Target, a bacterial HTH hxlR-type domain-containing protein: MAQRRGEEIERCRSVSTIQRMIGGKWKIEILFYIALKDVRHFGQLRRCIGNISESTLSKQLKELVEDGFLARTDFGEVPPRVEYALTPRGESFVPILLAMKQWGEAELGL

Starting binder, a nanobody: QVQLQESGGGLVQPGGSLRLSCTASESILNLLNVGWYRQISGKERELVARIWIAVDVTDYSDSVKGRFTITRDNTKNTVYLQMNSLKRGDTAVYYCNAEKGDDEIVHRIWGQGTQVTVSS

The site spans target helix residues such as L36, E91, P95 and L98, a strand surface around A85, and a loop bearing D38 and R40. Numbering is sequential along each chain, not by an antibody scheme. All structures and binding outcomes here are computed, with no experiment behind them. Each trial modifies the template, the best design so far.

Trial 1 is V55→M in CDR2, where valine rests against target S92 and P95. The resulting binder is predicted to grip the target less firmly than the template. No reliable pose emerges; a long, flexible methionine may fit this helix surface worse than a compact valine.

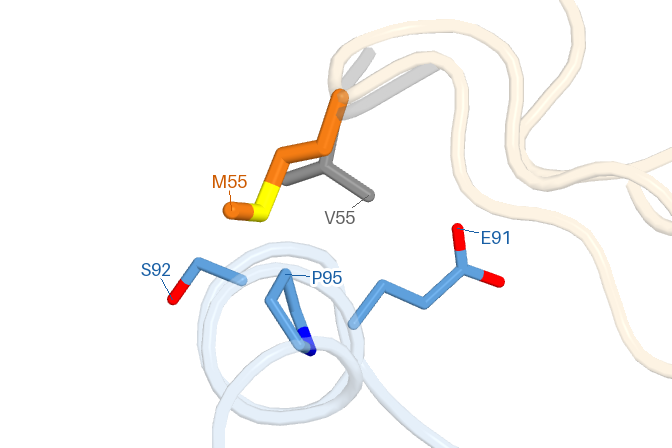
V55→M laid onto the template's pose, with the old side chain gray, the new one orange and target E91, S92 and P95 blue. Each close-up shows one of several predicted models, with close polar atoms joined by dashes; the discussion ignores those that don't recur across predictions.

Trial 2 is R108→K in CDR3. The arginine forms a salt bridge with target D38 and lies against target R40 despite their like charges. The predicted effect is strongly unfavorable, and the binder's placement becomes uncertain. Lysine keeps the charge, so arginine's reach or its flat guanidinium group probably matters too.

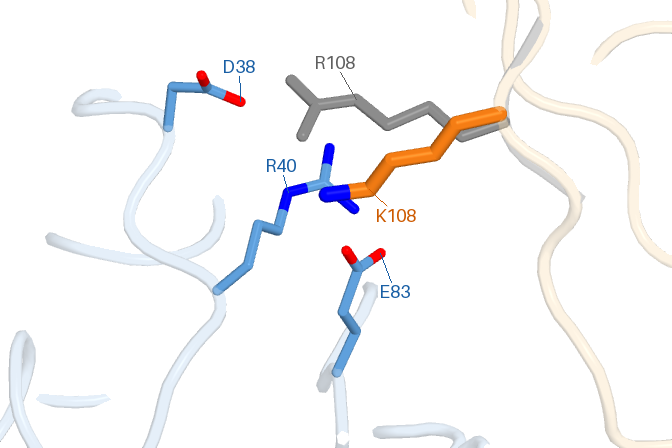
R108→K overlaid on the template's pose, with target D38, R40 and E83.

Trial 3, R108→Q, replaces the same partner of target D38 with a neutral amide. The binder is expected to rank far below the template. No dependable pose is found. Glutamine can donate hydrogen bonds, but presumably these cannot stand in for the salt bridge.

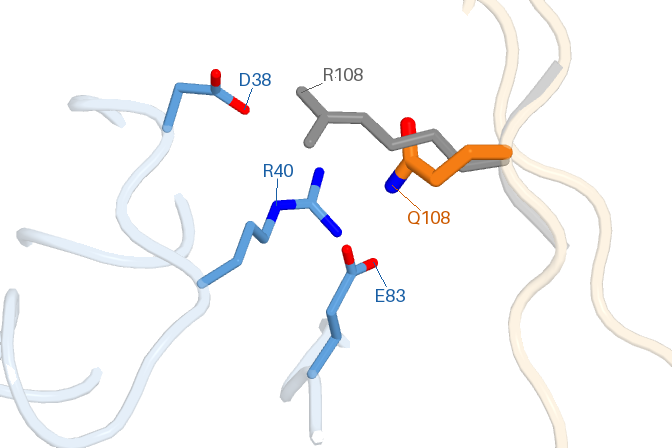
R108→Q on the template's pose, beside target D38, R40 and E83.

Trial 4, R108→H, puts a small ring in place of the arginine beside target D38 and R40. This is predicted to impair binding severely. The pose is again unresolved, perhaps because histidine is too short and too seldom charged to pair with that aspartate.

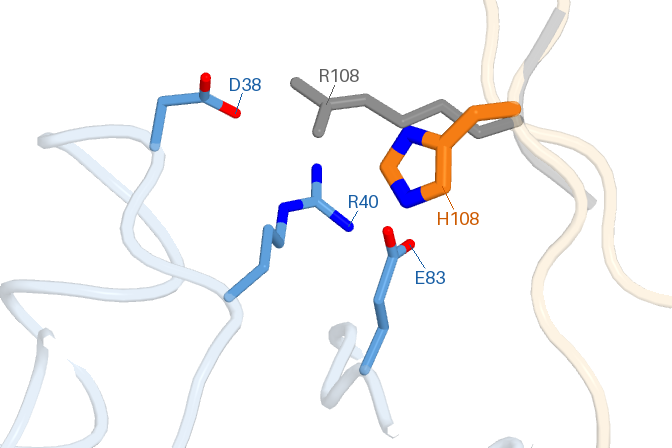
R108→H superimposed on the template's pose, near target D38, R40 and E83.

Trial 5 is K100→I, at a CDR3 position with no lasting target contact. This binder is predicted to grip far more firmly and becomes the template. Isoleucine makes no lasting contact either, so the contacts do not explain the gain. A β-branched residue might steady the loop in a shape suited to binding.

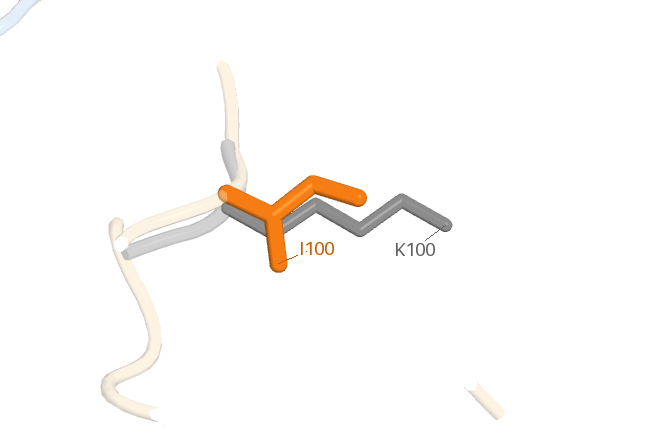
K100→I, with no target residue near enough to draw.

Trial 6 is N33→D in CDR1, where asparagine touches target E91 and hydrogen-bonds to it. The computed effect is highly unfavorable, leaving no trustworthy pose. Aspartate has nearly the same shape, but it removes the hydrogen-bond donor and likely sets one negative charge against another.

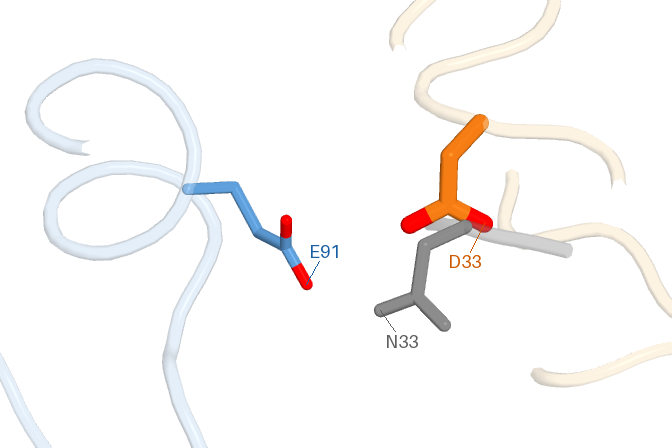
N33→D beside target E91.

Trial 7 is V106→L in CDR3, where valine sits on target A85. The binder is predicted to rank well below the template. Leucine keeps that contact and also reaches target A71, so more contact is not necessarily better. Its extra length or lack of β-branching may disturb how the loop lies along the target strands.

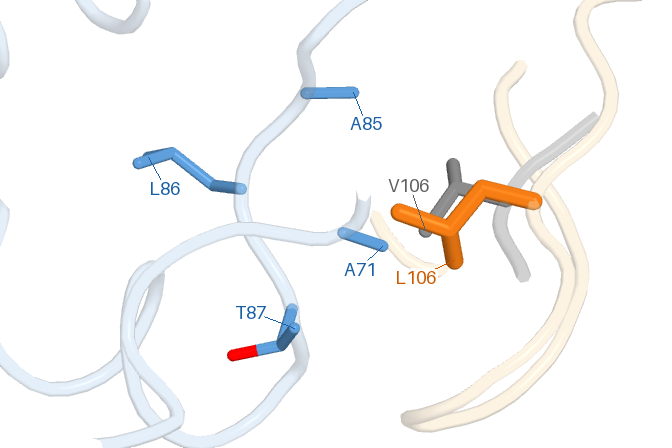
V106→L with target A71, A85, L86 and T87.

Trial 8, V106→G, removes the side chain that meets target A85. This is expected to weaken binding greatly. The model cannot place the binder with confidence. Glycine gives up the hydrophobic contact and frees the backbone; together with leucine, it suggests a need for valine's particular size and shape.

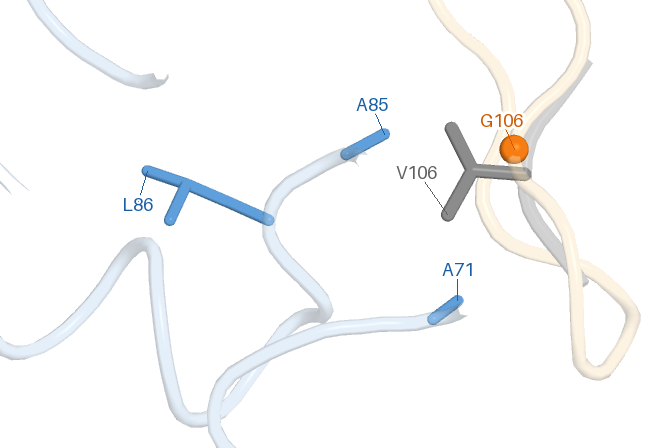
V106→G laid onto the template's pose, with target A71, A85 and L86.

Trial 9 is R108→Y. In the current template, the arginine still bridges to target D38 and sits near target R40. The variant is expected to hold the target far less firmly, and it has no convincing pose. Tyrosine offers length and a flat face but no positive charge. All the substitutes tried here point to a need for arginine's combination of charge and geometry.

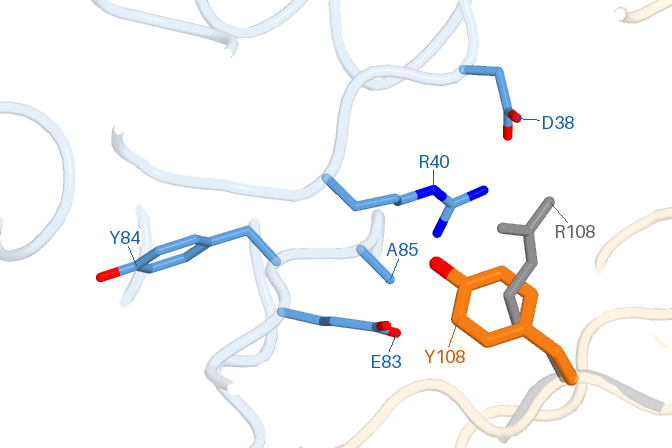
R108→Y overlaid on the template's pose, with target D38, R40, E83, Y84 and A85.

Trial 10 is L32→E in CDR1, where leucine leans on target P88. The prediction is strongly unfavorable, with no settled pose. A carboxylate is a poor partner for proline's nonpolar ring, and nearby target E91 may repel it.

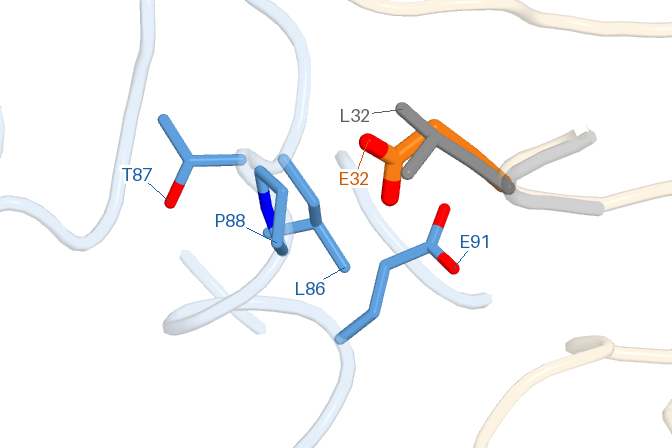
L32→E on the template's pose, near target L86, T87, P88 and E91.

Trial 11 is V57→F in CDR2, where valine nestles against target P95 and L98. The modelled binder falls far below the template, and its position on the target is unclear. Phenylalanine is suitably hydrophobic but may be too bulky for this spot.

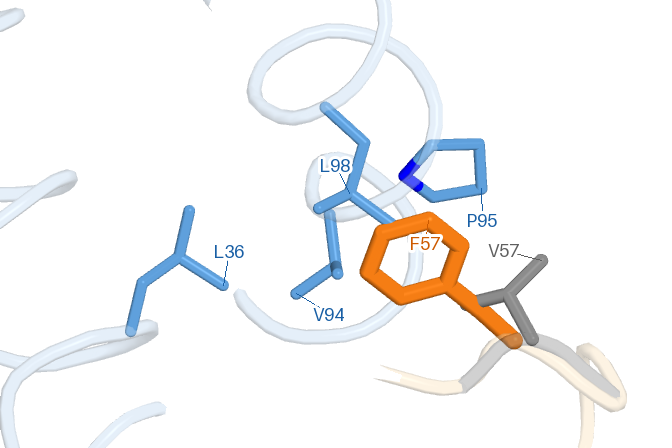
V57→F superimposed on the template's pose, with target L36, V94, P95 and L98.

Trial 12 is D102→E in CDR3, where aspartate only grazes target T87 and P88. This impairs predicted binding a great deal. Glutamate keeps the charge but has no persistent target contact. Losing such faint contacts hardly explains the drop; the shorter aspartate may help shape the loop.

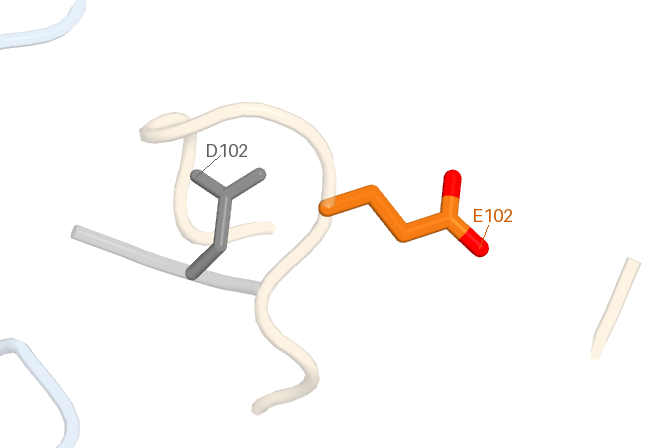
D102→E with the template laid onto the new pose and no target residue close enough to draw.

Trial 13, V57→I, adds one carbon to the valine that meets target P95 and L98. The predicted grip is much weaker than the template's, and no reliable pose appears. As with phenylalanine, the likely problem is size, with little room to spare against the helix.

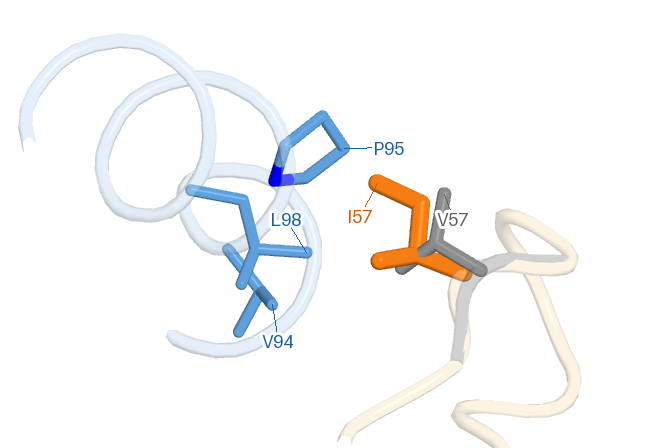
V57→I laid onto the template's pose, beside target V94, P95 and L98.

Trial 14 is E104→R in CDR3, where glutamate just brushes target A71. The predicted effect is favorable, and the template now carries K100→I + E104→R. Arginine lightly touches target A71 and R72, with no salt bridge. These contacts do not account for the gain, which may come from changed charge interactions within the acidic CDR3.

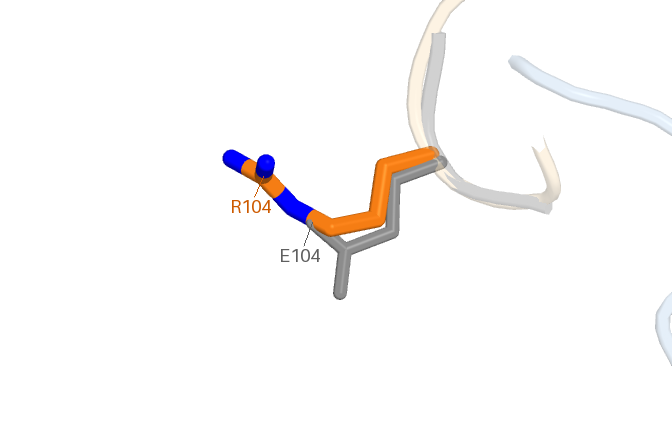
E104→R, with no target residue within drawing distance.

Trial 15 is I105→T in CDR3, where isoleucine lies against target T73. The binder is expected to rank about level with the template, which stays unchanged. Threonine only skims target A71 and T73. The closer contact seems dispensable, at least with another β-branched residue here.

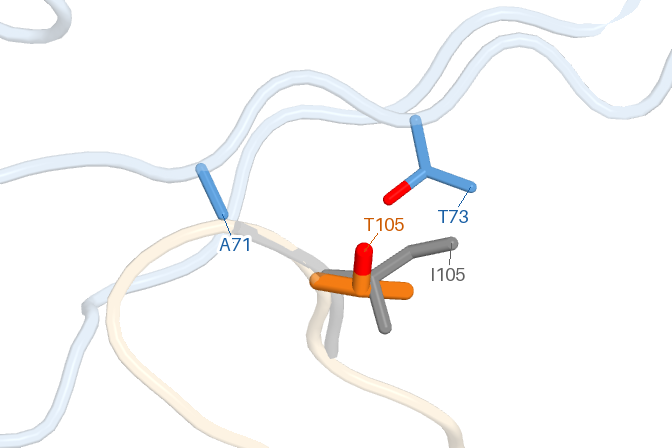
I105→T with target A71 and T73.

Trial 16 is E99→D in CDR3. The glutamate forms a salt bridge with target R40 and sits near the like-charged target E91. The replacement is predicted to improve binding and is kept. Aspartate retains both relationships, while other contacts shift. Binder R50 gains a salt bridge to target D38 and is no longer close to target R40, and binder H107 now meets target F75. Binder Y37 loses its close packing with target D38 but keeps the hydrogen bond. The shorter side chain may let the binder settle into a better charge arrangement.

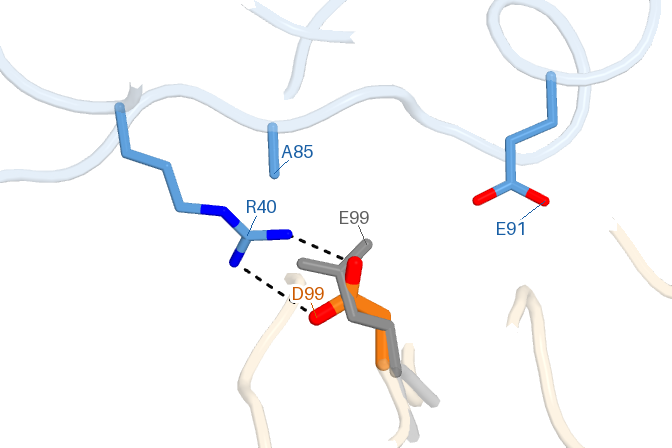
E99→D with target R40, A85 and E91.

The best design carries K100→I + E104→R + E99→D, all in CDR3. It has a confidently modelled interface and is predicted to bind far better than the starting nanobody.

Final binder: QVQLQESGGGLVQPGGSLRLSCTASESILNLLNVGWYRQISGKERELVARIWIAVDVTDYSDSVKGRFTITRDNTKNTVYLQMNSLKRGDTAVYYCNADIGDDRIVHRIWGQGTQVTVSS

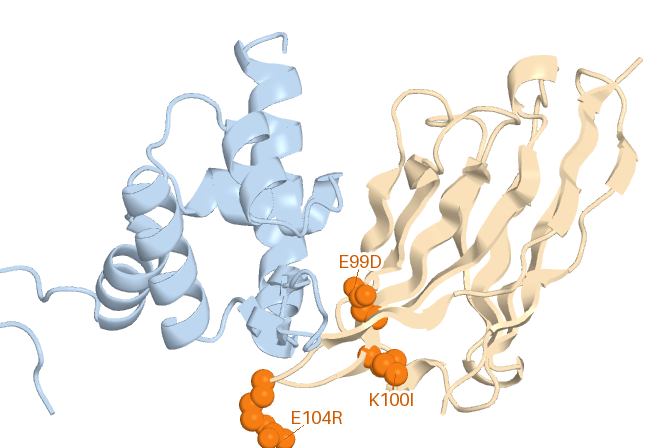
The final complex, with the target pale blue, the binder pale orange and the changed side chains as orange spheres.

The predictions favor closely sized nonpolar side chains on the target's helices: binder L32 at target P88, binder V55 at target S92 and P95, and binder V57 at target P95 and L98. Binder W52, never varied, covers target L36, E91 and V94. Along the strands they favor binder V106, which in the final model contacts target A71 and A85 and makes a backbone hydrogen bond to target T73. Binder position 105 accepts isoleucine or threonine.

Among polar contacts, the predictions favor arginine at binder 108 for target D38, supported by binder R50 and Y37, a short acid at binder 99 for target R40, and a neutral donor at binder 33 for target E91. Binder D59, also untested, pairs with target K101. Where CDR3 makes little or no contact, binder I100, D102 and R104 are preferred, possibly for their effect on the loop itself.

The changes to avoid, by these predictions, are enlarging the interface valines, stripping the side chain from binder 106, placing acids at binder 32 or 33, and replacing binder R108, even with lysine.